# Trying Substitutions in an Antibody Fv Against a C_GCAxxG_C_C Family Protein

Target, a C_GCAxxG_C_C family protein from Rhodospirillales: MSERIETAIEIFGPENCNCSQAVAVAFGEDVGMEKPMAMDVARGFGGGIGRFGLTCGAVTGALMILGLKVSKDEPDEKKAKAKAYEMAGEFRTKFEARHGTMECKSLVGIDLSTEEGKKLNDEKKITRTLCPDFVRTAAEILDDMV

Starting antibody Fv: VH: QVQLVQSGAEVKKPGSSVKVSCKASGGTLSYYPVSWVRQAPGQGLEWMGWIIPKDGIENYAQKFQGRVIITADESSNTAYMELNSLKSEDTAVYYCAKNGPPDDDSGYSSPRDPFGIWGQGTMVTVSS VL: DIVLTQTPLSLPVSLGDQASISCRSSQSLTLINGITFLHWYLQKPGQSPKLLIYKASNRASGVPDRFSGSGSGTDFTLKISRVEAEDLGVYFCSQMDVIFEATFGAGTKLELK

The two are predicted to dock like this:
Amino acid sequence: MSERIETAIEIFGPENCNCSQAVAVAFGEDVGMEKPMAMDVARGFGGGIGRFGLTCGAVTGALMILGLKVSKDEPDEKKAKAKAYEMAGEFRTKFEARHGTMECKSLVGIDLSTEEGKKLNDEKKITRTLCPDFVRTAAEILDDMV
Amino acid sequence: QVQLVQSGAEVKKPGSSVKVSCKASGGTLSYYPVSWVRQAPGQGLEWMGWIIPKDGIENYAQKFQGRVIITADESSNTAYMELNSLKSEDTAVYYCAKNGPPDDDSGYSSPRDPFGIWGQGTMVTVSS
Amino acid sequence: DIVLTQTPLSLPVSLGDQASISCRSSQSLTLINGITFLHWYLQKPGQSPKLLIYKASNRASGVPDRFSGSGSGTDFTLKISRVEAEDLGVYFCSQMDVIFEATFGAGTKLELK
Repeated sequence: MSERIETAIEIFGPENCNCSQAVAVAFGEDVGMEKPMAMDVARGFGGGIGRFGLTCGAVTGALMILGLKVSKDEPDEKKAKAKAYEMAGEFRTKFEARHGTMECKSLVGIDLSTEEGKKLNDEKKITRTLCPDFVRTAAEILDDMV
Repeated sequence: QVQLVQSGAEVKKPGSSVKVSCKASGGTLSYYPVSWVRQAPGQGLEWMGWIIPKDGIENYAQKFQGRVIITADESSNTAYMELNSLKSEDTAVYYCAKNGPPDDDSGYSSPRDPFGIWGQGTMVTVSS
Repeated sequence: DIVLTQTPLSLPVSLGDQASISCRSSQSLTLINGITFLHWYLQKPGQSPKLLIYKASNRASGVPDRFSGSGSGTDFTLKISRVEAEDLGVYFCSQMDVIFEATFGAGTKLELK
């Protein structure tokens, strides 16, 4: 198991990194992204893009890393875009094979954008309990691709 | 394979407390939730709560909230369940169980995963 | 709380019979992504429960293929194609809901006629 995978899991938390930040920070150095930049760029993607339950932050963080990897490897923009989309598709297939969806709301089973959903999450620690698995899955897929 | 070995049977008086231990061998508990389930004589199974030993996150069944304390000691690979203010109705076999399929070696499982590995059970008898 | 209702509560059989046990949930156990958190256990006399089927249809390691699980939403079934003596005991279904509240069915006792 890669040290990057363990790092992503350990730094995820409400007082540290959201899912997107956790993945981006754990893999950022290997694609030329320093920790401050990774924290900044990924910040808005927590809770499925700002708690709206859309794309899982572990997925968006991984796609940021894949985009930077493509930039290092492919200087031609048309080829870079094609390669990035290919890698995003491979990531999606592997993530969905394990979890069935990339949608945060569907993965956690509550709507974090509502006051009721936020209260349930705070009381029952739903994302804190479930999201490490999504972060681990994203990190494991990245470990094979980066 | 992980095995769960629980502490021995106990006889308690009403109003007292009991603390049952659940030690894992053959693998580390880590991010696997450890659940506690009880069974009164001749009755069905009743979930009490779980803990994730690595990060200390815990959840309790509503029925037991305020009476049960579930803890874990990662260094000894052991989980504990303490039930306070015992009543005769608490007479039961208490099981610990590791969440996740029995042969899961990934280091992680969800609380929504099945109870894959069970301890042998600890009989707790509450009588005056 | 989600209530799991098992039927029948007692199932007398002869060895070699087919057996079918139902578990009905008061709410859907199938998430939008299709994952279902319904599990089946067997408890033999004097023993701890053992996992048989998880997530509705997946057999646990070491469970014979005469056991199968099916269903989605609120209706689930455990089938045994040819009952053997070691299959006798009490069968429980279980679930853990989205807010981490777990419940069990009352059990189905599979016993000889």

Binder residues are marked HC (heavy chain) or LC (light chain), and unmarked residues belong to the target. Numbering runs sequentially along each chain.

The site was mostly helical. In the starting model, HC Trp50, HC Pro111 and LC Phe100 gathered around Thr129, while HC Tyr108 lay against Pro132, Asp133 and Arg136. HC Tyr31 reached Ile9, and LC Glu101 formed a salt bridge with Lys124.

All structures and binding outcomes here were computed rather than measured. Each trial modified the template, meaning the best design so far.

## 1. HC S110N/P111T

HC S110N/P111T was examined first, and predicted binding was greatly diminished. In CDR-H3, HC Ser110 had grazed Leu130 and HC Pro111 had rested on Thr129. The variant could not be placed reliably on the target, leaving no new contacts to explain the loss.

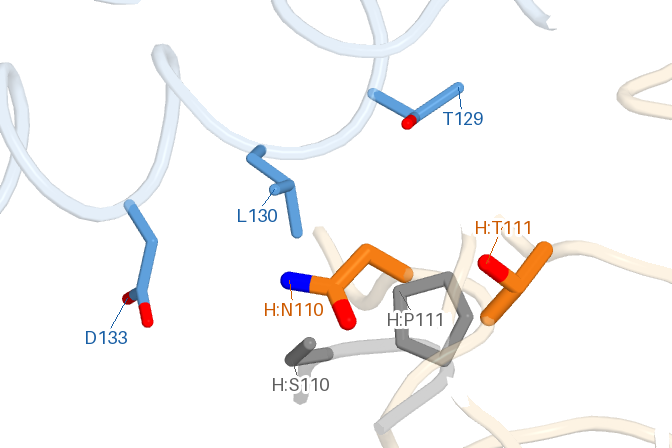
HC S110N/P111T near Thr129, Leu130 and Asp133, with old side chains gray, new ones orange and target residues blue. Here and below, any dashes link polar atoms that lie close in one sampled model; the text goes by what most predictions agree on, which may be fewer bonds.

## 2. HC S30R and LC T30L/I32P

Compared with the template, the binder carrying HC S30R and LC T30L/I32P showed a large gain in predicted affinity and became the new template. In CDR-H1, HC Arg30 formed a salt bridge with Glu10 where serine had made no lasting contact. Neighboring HC Tyr31 gained hydrogen bonds to Glu6 and Glu10. In CDR-L1, LC Pro32 settled against Ser106, which isoleucine had only brushed, while LC Leu30 stayed off the target. Charge pairing and closer packing may both have helped.

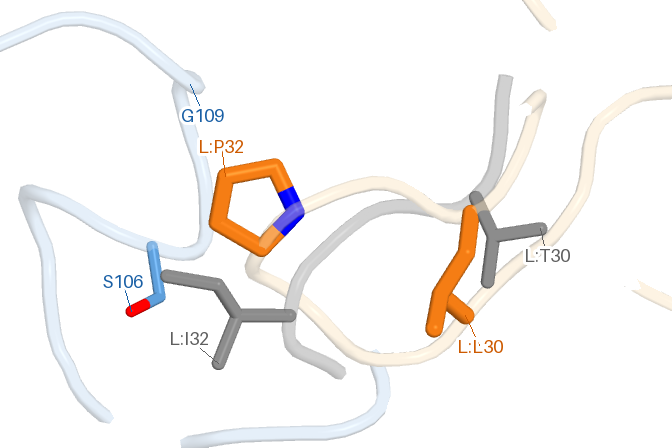
LC T30L/I32P with Ser106 and Gly109.

## 3. HC R30D/Y31D

For HC R30D/Y31D, modelled affinity was severely compromised. The Glu10 salt bridge disappeared, along with the tyrosine's hydrogen bonds and its packing against Met1, Ile9 and Glu10. Two short, acidic side chains were probably a poor match for a helix presenting Glu6 and Glu10.

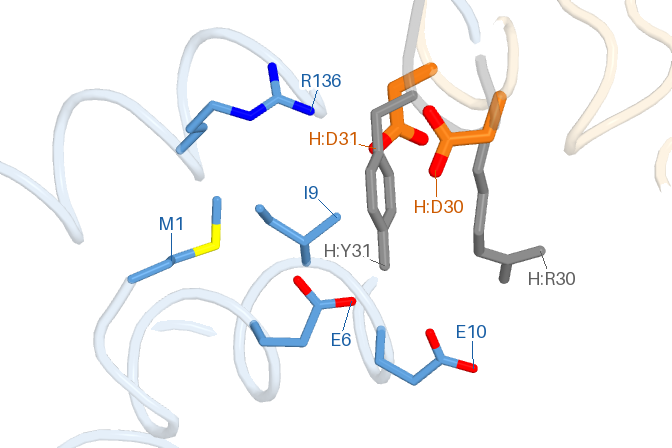
HC R30D/Y31D with Met1, Glu6, Ile9 and Glu10.

## 4. HC R30H/G107L and LC P32Y

HC R30H/G107L with LC P32Y was predicted to leave the antibody binding less tightly. HC His30 only skimmed Glu10. HC Leu107 added packing against Met1, Ile5 and Ile9, and LC Tyr32 kept contact with Ser106, although LC Asn33 lost its backbone hydrogen bond there. The added hydrophobic contact apparently could not offset the lost salt bridge and hydrogen bond.

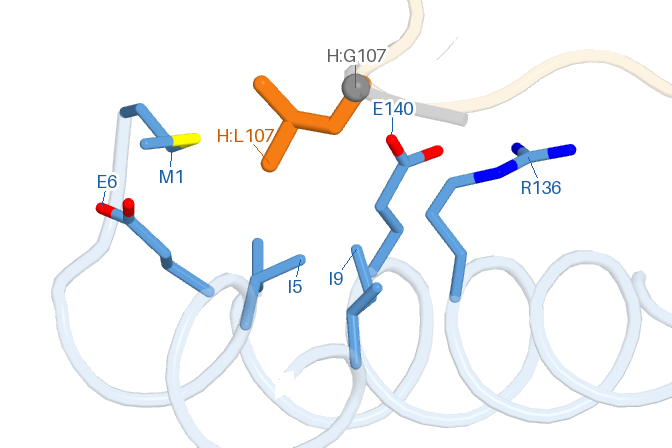
HC G107L with Met1, Ile5 and Ile9.

## 5. HC G107E/P111T and LC A56V

Following HC G107E/P111T and LC A56V, computed binding was essentially unaltered, and the template stayed. HC Thr111 kept proline's contact with Thr129 and added hydrogen bonds to Asp133, while HC Glu107 and LC Val56 found no stable partner. Losses elsewhere, including a salt bridge from HC Asp104 to Arg98, may have cancelled the gains.

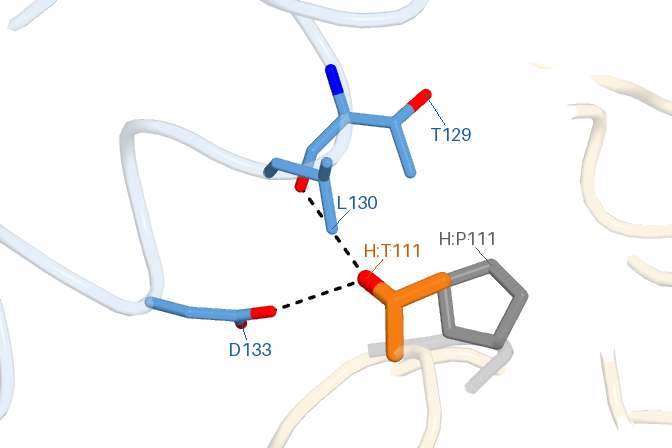
HC P111T with Thr129, Leu130 and Asp133.

## 6. HC K54Y and LC F37Y

Here HC K54Y and LC F37Y were examined. Predicted binding was largely unaffected, and neither was kept. In CDR-H2, HC Lys54 had lain against Ile9 and Glu10. Tyrosine retained the Ile9 contact, plausibly trading one nonpolar surface for another. LC position 37 did not engage the target with either residue.

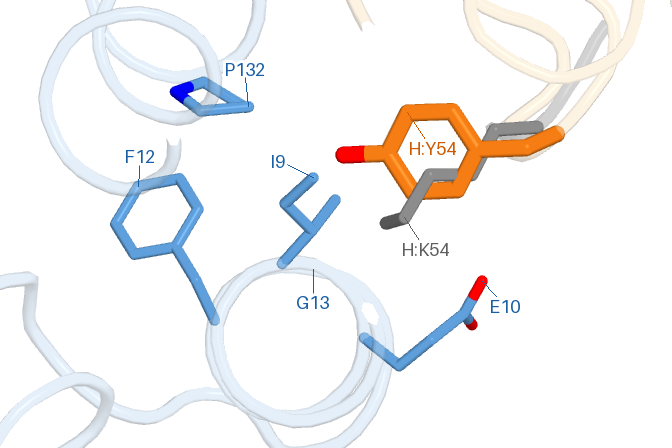
HC K54Y with Ile9 and Glu10.

## 7. HC R112G and LC E101D

Relative to the template, the binder with HC R112G and LC E101D lost predicted affinity. Glycine gave up arginine's hydrogen bond to the Leu107 backbone and its packing against Leu130. In CDR-L3, LC Asp101 kept the negative charge but lost the Lys124 salt bridge, presumably because aspartate is shorter. Either loss could have mattered.

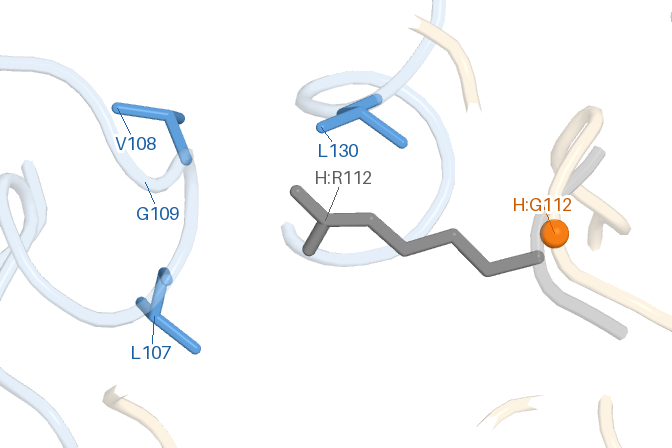
HC R112G with Leu107, Val108 and Leu130.

## 8. HC R30K and LC F100L

For HC R30K with LC F100L, modelled affinity was about the same, so the template stood. HC Lys30 preserved the Glu10 salt bridge, suggesting that either long, positive side chain could serve. LC Leu100 kept phenylalanine's contacts with Thr129 and Leu130 but not Ile126.

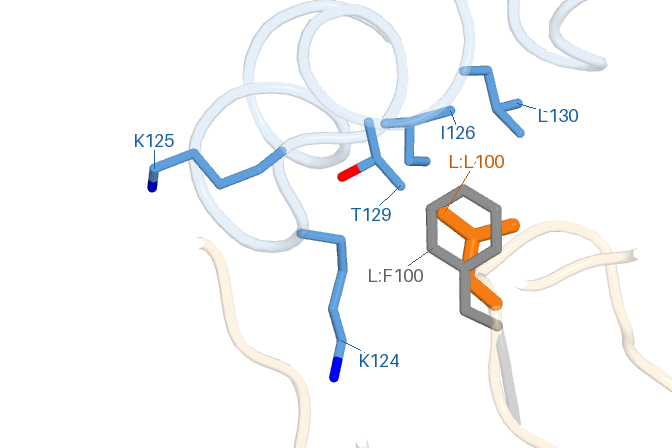
LC F100L with Ile126, Thr129 and Leu130.

## 9. HC S110N and LC F100L

HC S110N with LC F100L was predicted to tighten binding, and both entered the template. Where serine had made only glancing contact, HC Asn110 pressed against Leu130 and hydrogen-bonded to Asp133. LC Leu100 behaved as in trial 8, hinting that the longer amide side chain supplied the gain. Yet HC S110N was never tried alone and had fared badly alongside HC P111T, so any benefit seemed to depend on context.

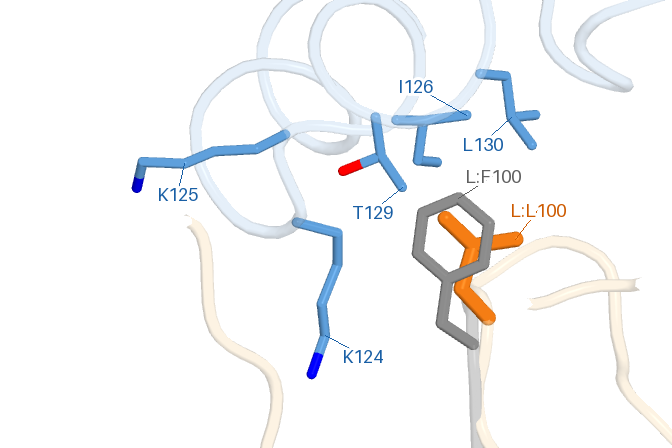
LC F100L beside Ile126, Thr129 and Leu130.

## 10. HC Y108R/N110T

After HC Y108R/N110T, computed binding was reduced. HC Arg108 still met Pro132 and Arg136 but lost the aromatic ring's contacts with Ile9 and Asp133. HC Thr110 touched Asp133 without asparagine's hydrogen bond. Those losses, and a positive charge beside Arg136, were plausible causes.

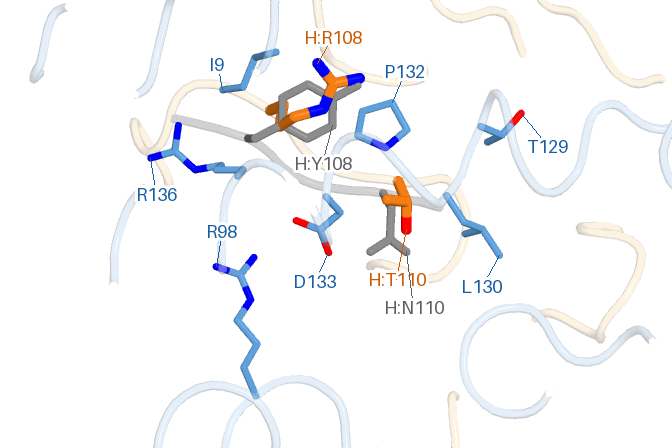
HC Y108R/N110T with Ile9, Pro132, Asp133 and Arg136.

## 11. HC R30H/Y31R/D113K

This trial examined HC R30H/Y31R/D113K, which diminished predicted binding. HC His30 lost the Glu10 salt bridge, and HC Arg31 kept only Ile9 from tyrosine's partners. HC Asp113 had paired with Arg98 while sitting near Asp133; lysine paired with Asp133 while sitting near Arg136. That exchange left a similar mix of attraction and repulsion, so the CDR-H1 losses seemed the likelier cause.

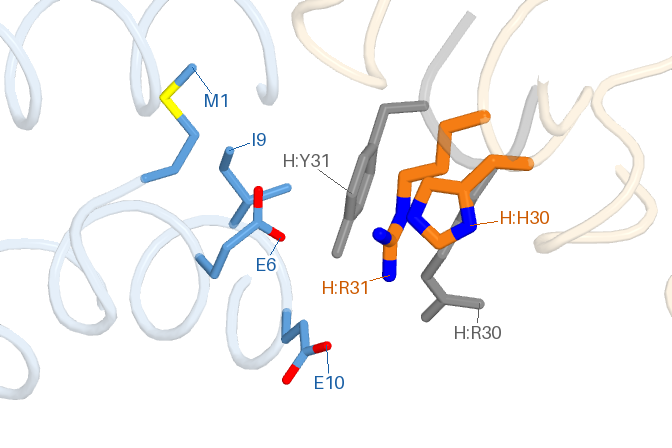
HC R30H/Y31R with Met1, Glu6, Ile9 and Glu10.

## 12. HC D55S/G107E and LC F37Y

Against the template, the binder carrying HC D55S/G107E and LC F37Y gained predicted affinity, and all three were carried forward. HC Glu107 lay against Met1 and hydrogen-bonded to its backbone, where glycine had hardly reached. HC Ser55 and LC Tyr37 made no lasting contact, but HC Lys54 now formed a salt bridge with Glu10. HC G107E and LC F37Y had each appeared in neutral trials, so the gain may have depended on HC D55S or on the changed surroundings.

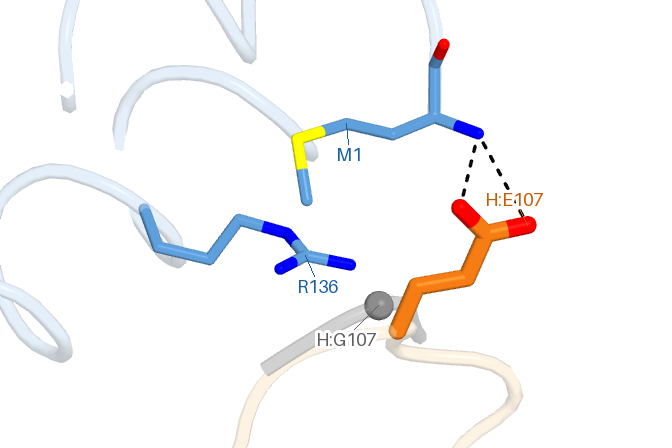
HC G107E with Met1 and Arg136.

## 13. HC R112W and LC L100I

With HC R112W and LC L100I, modelled affinity was badly compromised. Tryptophan kept the Leu130 contact but lost arginine's hydrogen bonds to the backbone of Leu107 and Val108. LC Ile100 held Ile126 and Thr129 but let go of Leu130. Together with trial 7, this suggested that arginine's long reach to backbone carbonyls was hard to replace.

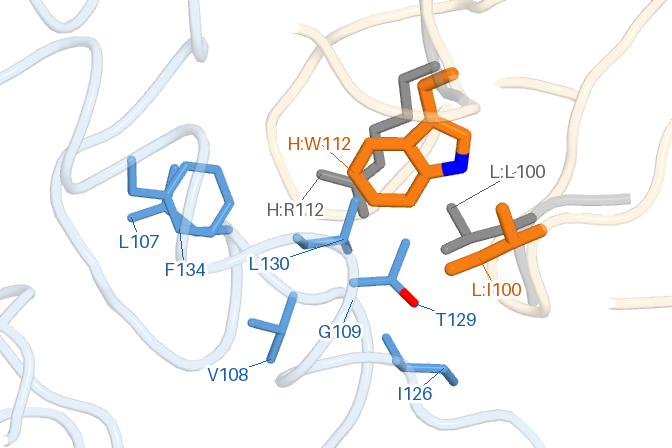
HC R112W and LC L100I with Leu107, Val108, Ile126 and Leu130.

## 14. HC D104S and LC E101R

HC D104S with LC E101R was predicted to loosen binding. HC position 104 had no stable contact before or after. LC Arg101 replaced the Lys124 salt bridge with two neighboring positive charges, the likelier source of the loss.

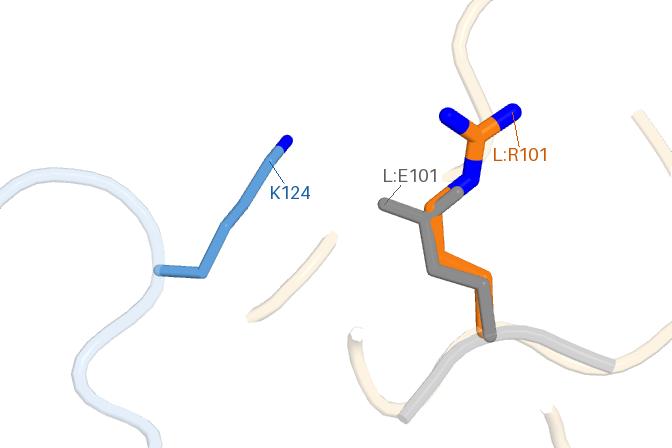
LC E101R with Lys124.

## 15. HC S109D/D113T and LC K55F

Following HC S109D/D113T and LC K55F, computed binding was sharply reduced. HC Thr113 gave up the Arg98 salt bridge, HC Asp109 remained marginal like the serine before it, and LC Phe55 lost lysine's faint contacts with Ala97 and Arg98. HC Lys54 also lost its salt bridge and HC Glu107 its hydrogen bond, so the damage may have spread across the interface.

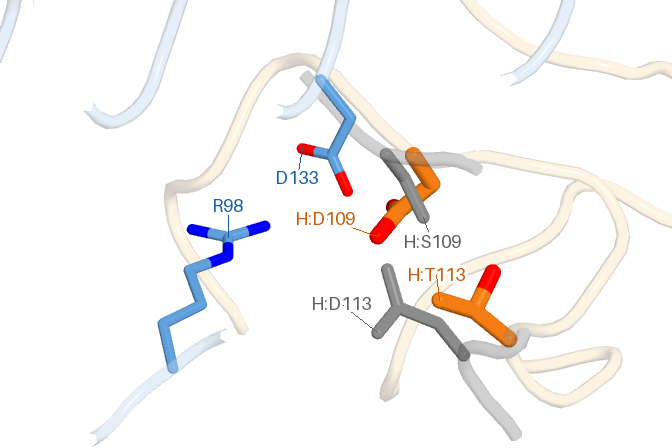
HC S109D/D113T with Arg98 and Asp133.

## 16. HC K54Y/N110D/P111A

When HC K54Y/N110D/P111A was examined, predicted binding was greatly diminished. HC Tyr54 traded the Glu10 salt bridge for contact with Ile9; in trial 6 there had been no such bridge to lose. HC Asp110 put a negative charge beside Asp133, probably turning a hydrogen bond into repulsion. HC Ala111 bonded to Asp133 through its backbone but lost proline's packing against Thr129.

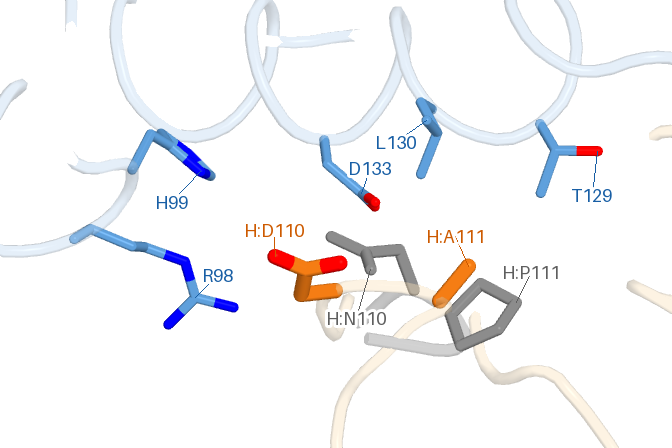
HC N110D/P111A with Thr129, Leu130 and Asp133.

## The best design

The template from trial 12 was the best overall, with far better predicted binding than the start. It carried HC S30R/D55S/G107E/S110N and LC T30L/I32P/F37Y/F100L.

Final sequence: VH: QVQLVQSGAEVKKPGSSVKVSCKASGGTLRYYPVSWVRQAPGQGLEWMGWIIPKSGIENYAQKFQGRVIITADESSNTAYMELNSLKSEDTAVYYCAKNGPPDDDSEYSNPRDPFGIWGQGTMVTVSS VL: DIVLTQTPLSLPVSLGDQASISCRSSQSLLLPNGITYLHWYLQKPGQSPKLLIYKASNRASGVPDRFSGSGSGTDFTLKISRVEAEDLGVYFCSQMDVILEATFGAGTKLELK

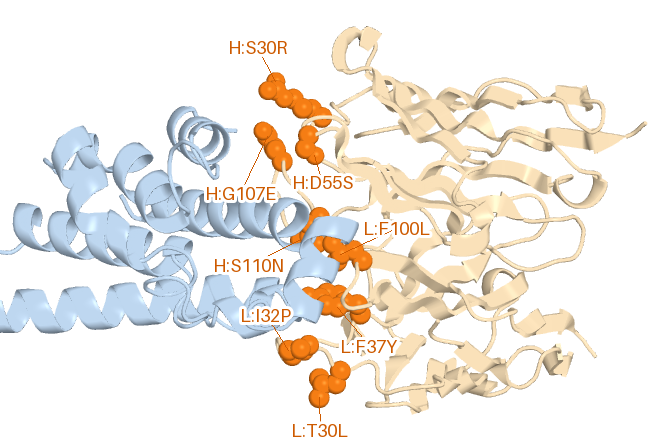
The final complex, with the target pale blue, the binder pale orange and side chains that differ from the start as orange spheres.

## What the predictions favor

Substitutions always came in groups, so these preferences are inferences.

Around Thr129 and Leu130, the predictions favor nonpolar packing from HC Trp50, HC Pro111 and leucine or phenylalanine at LC 100. Alongside these, they favor an aromatic HC Tyr108 over Pro132, a neutral amide at HC 110 for Asp133, and HC Arg112 for the Leu107 and Val108 backbone. LC Pro32 against Ser106 and HC Glu107 against Met1 both accompanied gains.

They also favor complementary charges: arginine or lysine at HC 30 and lysine at HC 54 for Glu10, aspartate at HC 113 for Arg98, and glutamate at LC 101 for Lys124.

They disfavor acidic side chains facing Glu6 and Glu10 or at HC 110, a positive charge beside Lys124, and replacing HC Tyr31, HC Tyr108 or HC Arg112 with residues that keep only some of their contacts.